Researcher: The target is an ABM domain-containing protein from Micrococcales: MIRSILTLHTAPEQSVSVLELYRREAILQESLDLTRALGSEIASAVDGSGEIIVTALWPDEAAYQEWLDHPNRGRTAPELSELLADARIGVGRLYAVDHRVSKTEI

The starting minibinder is: SLLNMSKKERIYKFLQQLEKNKHFKKALKKDVTKEEYEKLEKYAIKHFQLMNEVELSDEEKEEFKKIFKEEVEKKRNQ

This is the structural model for those sequences.
Amino acid sequence: MIRSILTLHTAPEQSVSVLELYRREAILQESLDLTRALGSEIASAVDGSGEIIVTALWPDEAAYQEWLDHPNRGRTAPELSELLADARIGVGRLYAVDHRVSKTEI
Amino acid sequence: SLLNMSKKERIYKFLQQLEKNKHFKKALKKDVTKEEYEKLEKYAIKHFQLMNEVELSDEEKEEFKKIFKEEVEKKRNQ
């Protein structure tokens, strides 16, 4: 099982717009419905910097790559690229999940 | 597999379809100004980095720009 993390180095103003795009276009739900993704979230840093992470769980590395290559990413990626014009986009980092614990099923 | 494809191979694959994106399609026009071309080139780099979730080094960005120019010239002259 693989966890992916993408960091968006957005200022606070850009961060609001990016989060709104993800909500409006239901990007995370689309990814979950169309691929082998096991779950995902988008989050902003609590320090007020506006930095965002997009993270997901995948059964394997191939599932992550299939999403990167998925044609439906072309639906929203142009608008996202415009919102990120002045922001640094981090490398999509992959981590092998060793184990997980949770207080809830969700 | 796609997991073993080099950044250079991904850049070529990405840029071979540039006429299918209406933002990049503007770069194919012969009356594009130098300033407009440079903005479209910068946008293309950003879009590639987002789609592939990679960062390009300064050297890799220069290679991207070279390939972008080659593909634009090819499409303009077809």

Modeller: All structures and binding changes here are computed predictions, not measurements.

Researcher: Does the binder edit L3I increase predicted binding, decrease it or leave it unchanged?

Modeller: It is essentially unchanged. The loop leucine rests against target Q65, while isoleucine finds no lasting partner, so that contact seems dispensable. The starting sequence remains the working design.

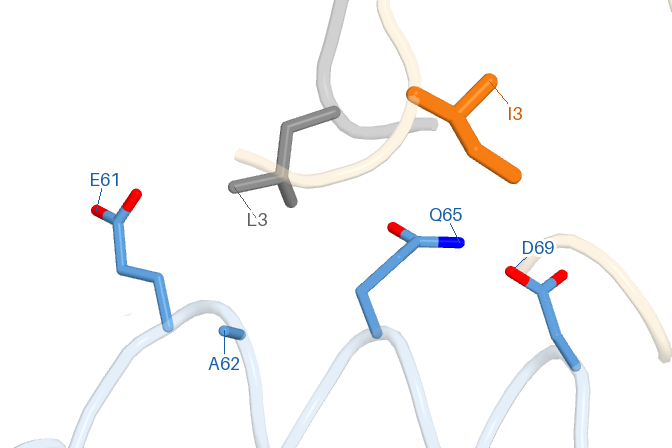
L3I near target Q65 and D69, with the old side chain gray, the new one orange and target residues blue. In every panel, a dashed line is a polar contact in that particular model; the description keeps to bonds found in a majority of the models.

Researcher: How does the mutant with F24Y and Q49E stack up against the working design?

Modeller: Ahead on predicted binding. Binder position 24, in helix 2, has no stable target contact either way, and E49, in helix 3, only grazes target I89. Elsewhere, binder K42 gains a salt bridge to target D86 and binder H23 meets target P78, though binder Y43 and H47 lose hydrogen bonds. The benefit may be indirect, and neither edit can take sole credit. Both carry forward.

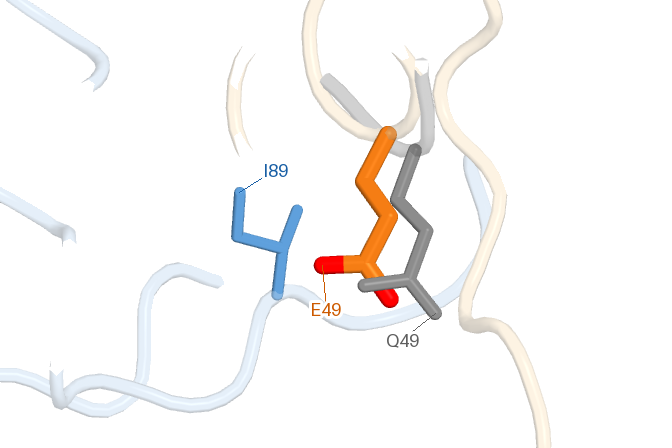
Q49E beside target I89.

Researcher: Any binding penalty from K42V with L50M?

Modeller: None predicted, and no bonus either. In helix 3, valine keeps contact with target A85 but cannot form the D86 salt bridge. Methionine stays among the target's nonpolar L80, L84 and I89 and also reaches L8. A loss and a gain may cancel, or both may be small. Neither edit is kept.

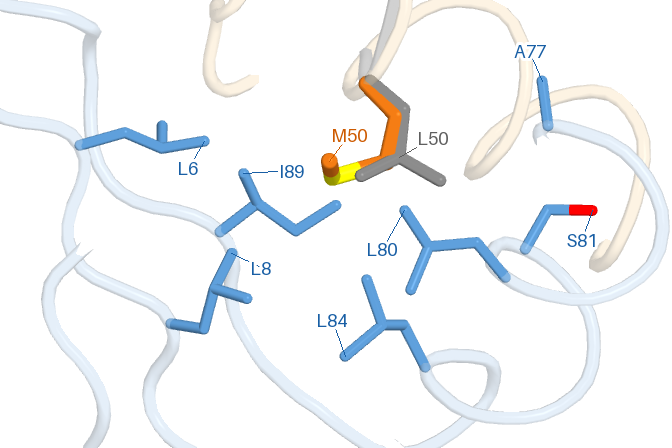
L50M among target L8, L80, L84 and I89.

Researcher: How would you classify the effect of E49D?

Modeller: Predicted binding decreases, so E49 stays. Aspartate keeps the charge but is one carbon shorter, and the light touch on target I89 disappears. Binder K42 also lets go of target A85 and D86. This suggests that charge alone is not enough at position 49.

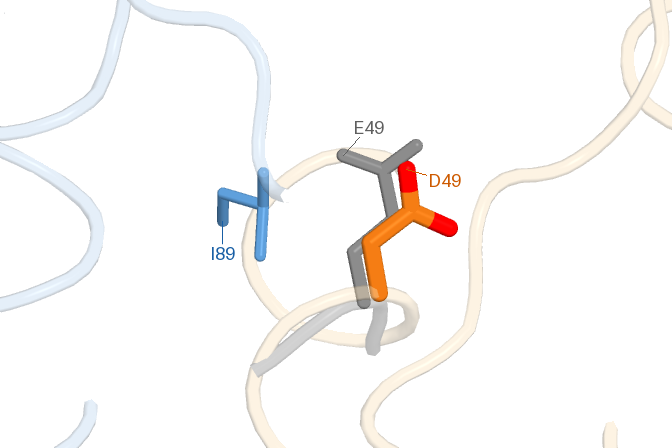
E49D beside target I89.

Researcher: Where does Y43W with L50F stand against the working design?

Modeller: Roughly level in the predictions, and neither is adopted. In helix 3, tryptophan leaves target A85, lies against P78, S81 and E82, and hydrogen-bonds to the P78 backbone. Phenylalanine trades target S81 and L84 for L6 and A77. The surface appears to accommodate this pair of larger side chains without rewarding it.

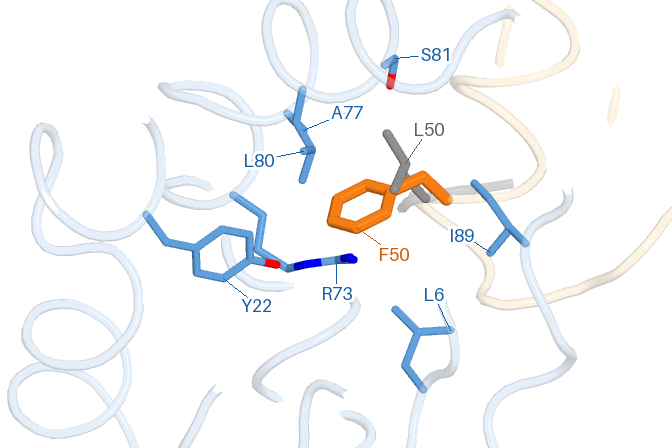
L50F among target L6, A77, L80 and I89.

Researcher: Is there a binding cost to E53F with E55L?

Modeller: Yes, a predicted penalty. In the loop after helix 3, binder E53 forms a salt bridge with target R73 and hydrogen-bonds to Y64, while its backbone pairs with that of target G92. Phenylalanine retains only the nonpolar contacts with target L6 and L68. Leucine at 55 gives up the salt bridge to target R88. The arginines seem to favor acidic partners in this loop, though the edits cannot be judged separately. Both glutamates stay.

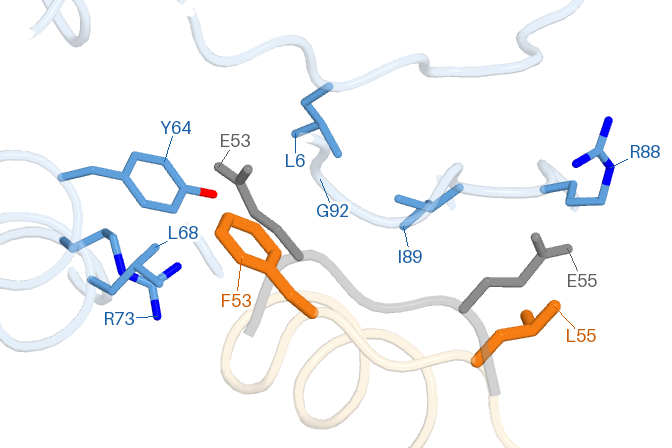
E53F and E55L with target Y64, R73, R88 and G92.

Researcher: Does binding rise, fall or hold with K42H and K46M?

Modeller: It is predicted to fall sharply, so both helix 3 lysines stay. Binder K42 pairs with target D86. Binder K46 lies along target S81, L84, A85 and I89 and hydrogen-bonds to the A87 backbone. Lysine offers a long nonpolar stem with a charged tip, whereas methionine lacks that tip and histidine is shorter and mostly neutral. That may explain the drop, but the mutant cannot be placed reliably on the target, so its contacts are unknown.

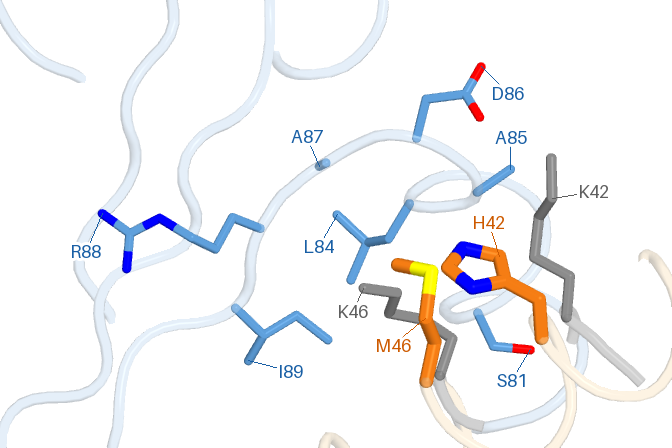
K42H and K46M near target L84, A85, D86, A87 and I89.

Researcher: How does Y43K compare with the working design?

Modeller: It falls behind in modelled binding and is dropped. Tyrosine leans on target E82 and A85. Lysine gains a salt bridge to E82 but leaves A85, and binder H23 no longer nestles against that glutamate. The new charge pair apparently fails to repay the lost packing.

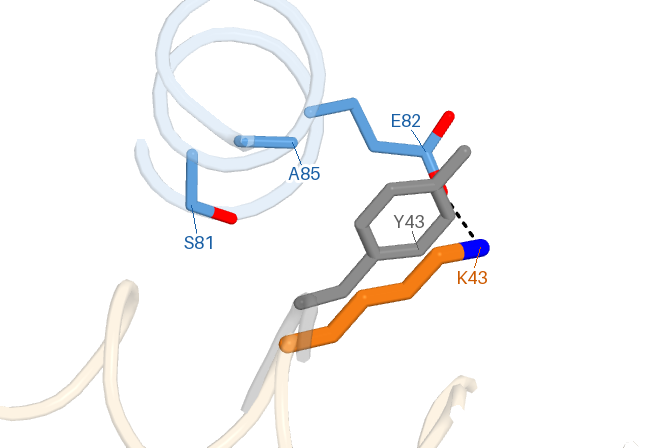
Y43K beside target S81, E82 and A85.

Researcher: Any penalty from L2F with D31A?

Modeller: Yes, weaker binding is predicted, and neither loop edit is kept. Binder L2 skims target D69, phenylalanine only brushes Q65 and D69, and binder position 31 has no lasting partner in either form. Binder H23 loses its hydrogen bond to target E82, which may matter, but the local contacts don't reveal which edit is responsible.

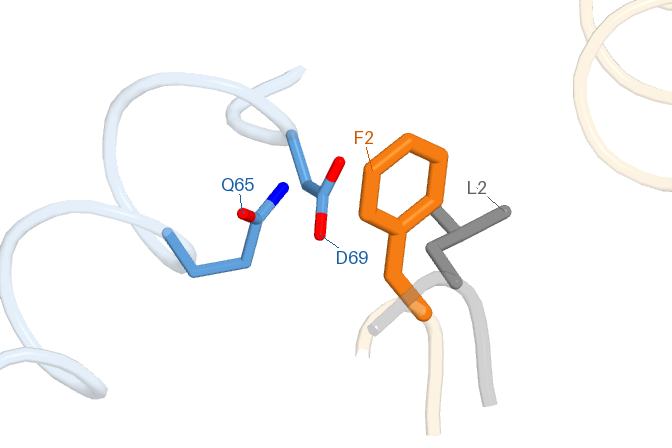
L2F near target Q65 and D69.

Researcher: How do you classify Y24N together with E53W?

Modeller: As a large decrease in predicted binding, with no trustworthy arrangement of the complex. Tryptophan cannot reproduce the glutamate's salt bridge to target R73, and both mutants with an aromatic residue at 53 fare poorly. Removing the ring at binder position 24 might also unsettle helix 2, so the cause is uncertain. Both edits are discarded.

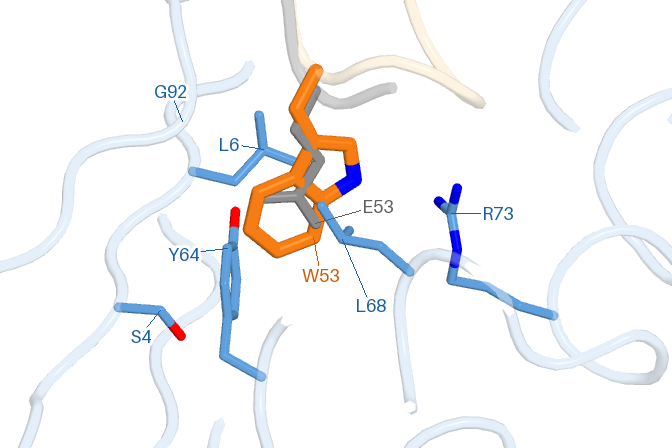
E53W among target L6, Y64, L68, R73 and G92.

Researcher: How does Y43I stack up?

Modeller: Ahead on computed binding, and it joins the working design. Isoleucine sits against target S81 and E82, where tyrosine meets E82 and A85. Binder H47 also gains contact with target S81, although binder H23 loses its hydrogen bond to E82. A compact nonpolar side chain may fit this target helix better than a large ring or a lysine.

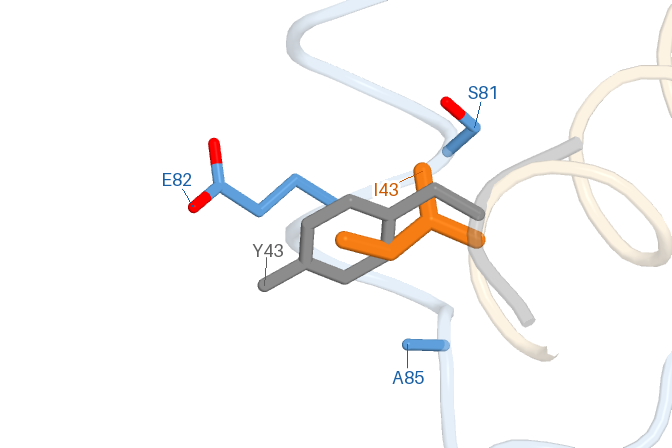
Y43I beside target S81, E82 and A85.

Researcher: Does I67V cost any binding?

Modeller: No cost is predicted, and no gain. This helix 4 position makes no sustained contact with the target, with or without the extra methyl group. I67 stays.

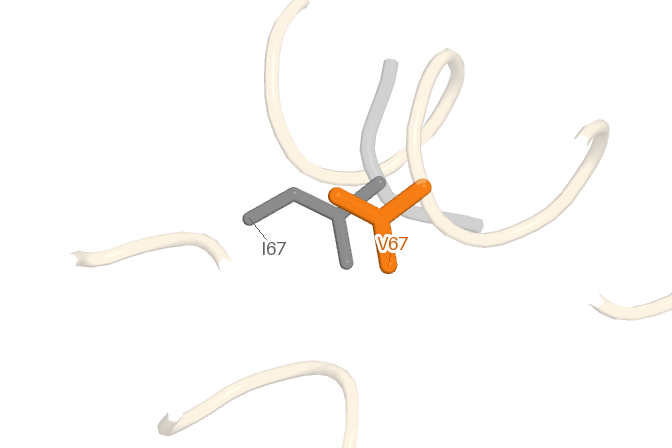
I67V, with no target residue close enough to draw.

Researcher: Is binding increased, decreased or unchanged by L15R?

Modeller: Increased, by prediction, and the edit carries forward. Neither leucine nor arginine at this helix 1 position steadily engages the target. Elsewhere, binder H23 regains its hydrogen bond to target E82 and binder M51 returns to target A77, while binder H47 leaves target P78. The binder may settle differently, but no direct contact explains the gain.

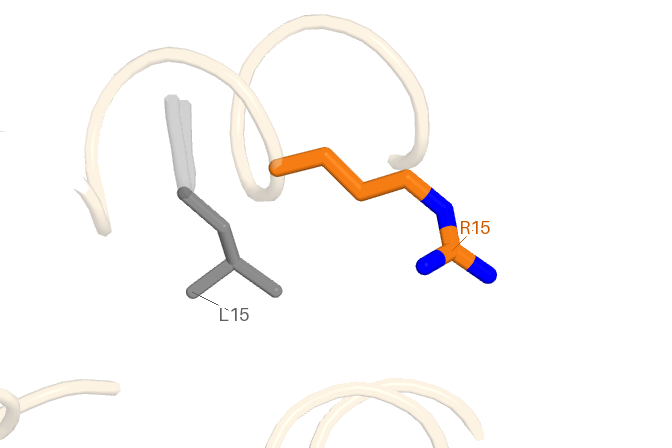
L15R, with the old binder laid onto the new pose and no target residue close enough to draw.

Researcher: Where does K75E land relative to the working design?

Modeller: About level in predicted binding, so K75 stays. Binder H47 recovers its contact with target P78, but the reversed charge in helix 4 has no target partner, which probably explains the indifference.

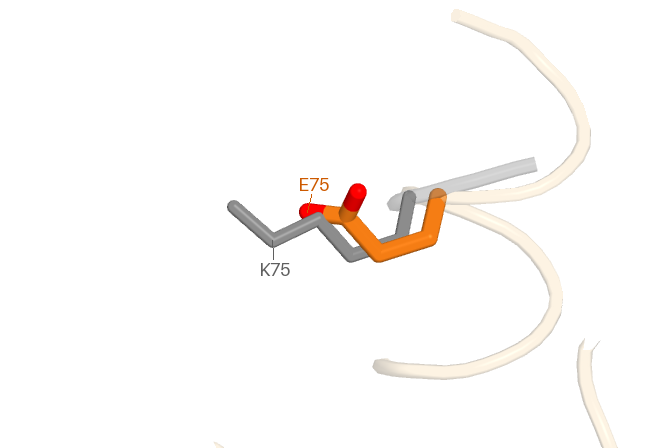
K75E, with no target residue near enough to show.

Researcher: Any binding penalty from S6T?

Modeller: None is expected, nor any bonus. Threonine adds a methyl group to a loop position where neither residue holds on to the target. S6 stays.

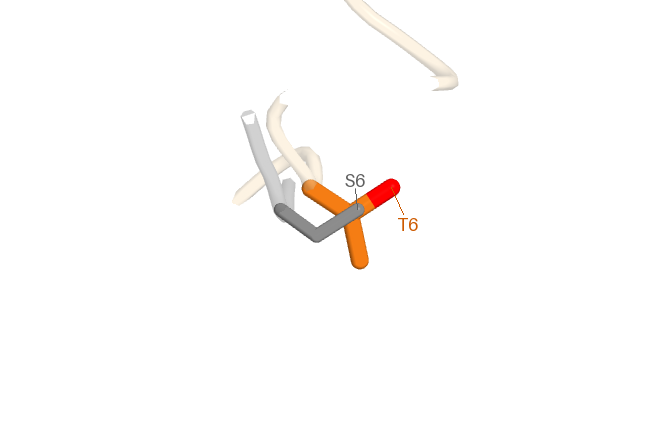
S6T, with no target residue within drawing range.

Researcher: How would you classify H23Q?

Modeller: Predicted binding is greatly decreased, so H23 stays. From helix 2, histidine rests against target P78 and E82 and hydrogen-bonds to E82. Glutamine only grazes target S81 and E82. The ring's fit probably matters beyond the hydrogen bond, since the Y43I mutant comes out ahead despite losing that bond.

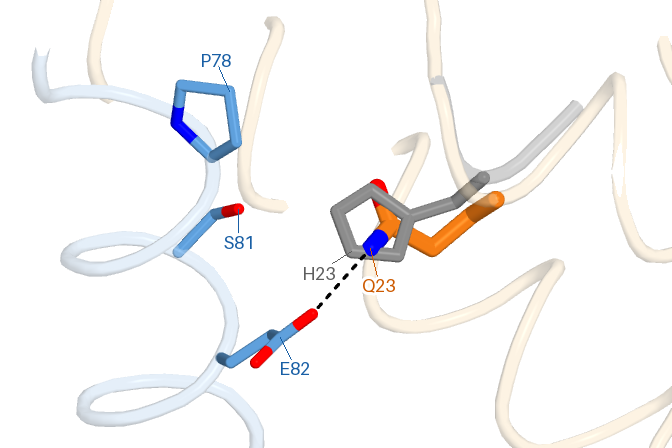
H23Q near target P78, S81 and E82.

Researcher: How does M51E compare with the working design?

Modeller: It trails in modelled binding and is not kept. At the end of helix 3, methionine lies against target R73 and A77. Glutamate keeps the backbone hydrogen bond to R73 and adds a salt bridge with it, but loses the packing. Nonpolar coverage seems to be worth more here than a charge pair.

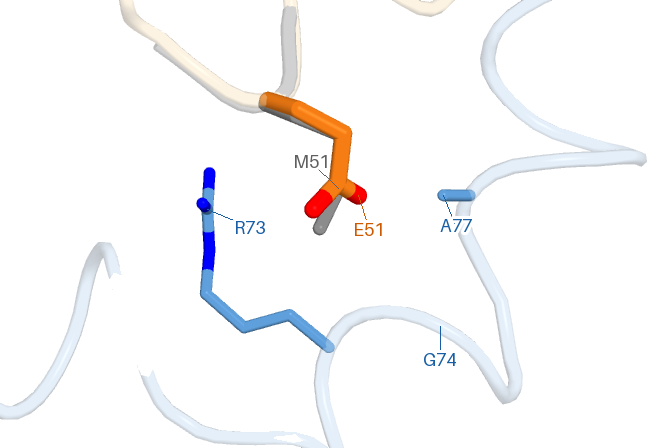
M51E beside target R73, G74 and A77.

Researcher: Which design is best overall?

Modeller: The one carrying L15R, F24Y, Y43I and Q49E, which is predicted to bind far better than the start, with a confidently modelled interface: SLLNMSKKERIYKFRQQLEKNKHYKKALKKDVTKEEYEKLEKIAIKHFELMNEVELSDEEKEEFKKIFKEEVEKKRNQ

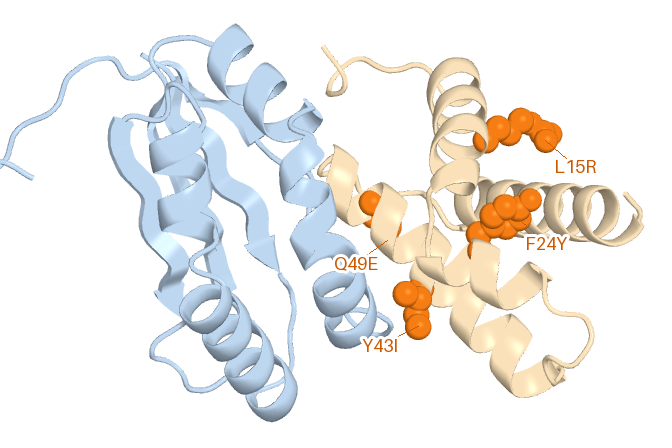
The final complex, with the target pale blue, the binder pale orange and side chains that differ from the start as orange spheres.

Researcher: What does this target want from a binder?

Modeller: The predictions favor histidine at binder position 23 against target P78 and E82, and a compact nonpolar residue at 43 against target S81 and E82. They favor lysines at 42 and 46 for target D86 and the A87 backbone, and glutamates at 53 and 55 for target R73 and R88. The evidence for those lysines and glutamates comes from paired edits, and K42 is replaceable by valine alongside L50M.

Binder positions 50 and 51 suit nonpolar side chains, with backbones that hydrogen-bond to target R73 and some apparent latitude in size at 50. Binder R15 and the pairing of Y24 with E49 seem to help indirectly. The predictions argue against shortening E49, swapping H23 for glutamine, making the acidic loop hydrophobic, or trading packing at 43 or 51 for a salt bridge.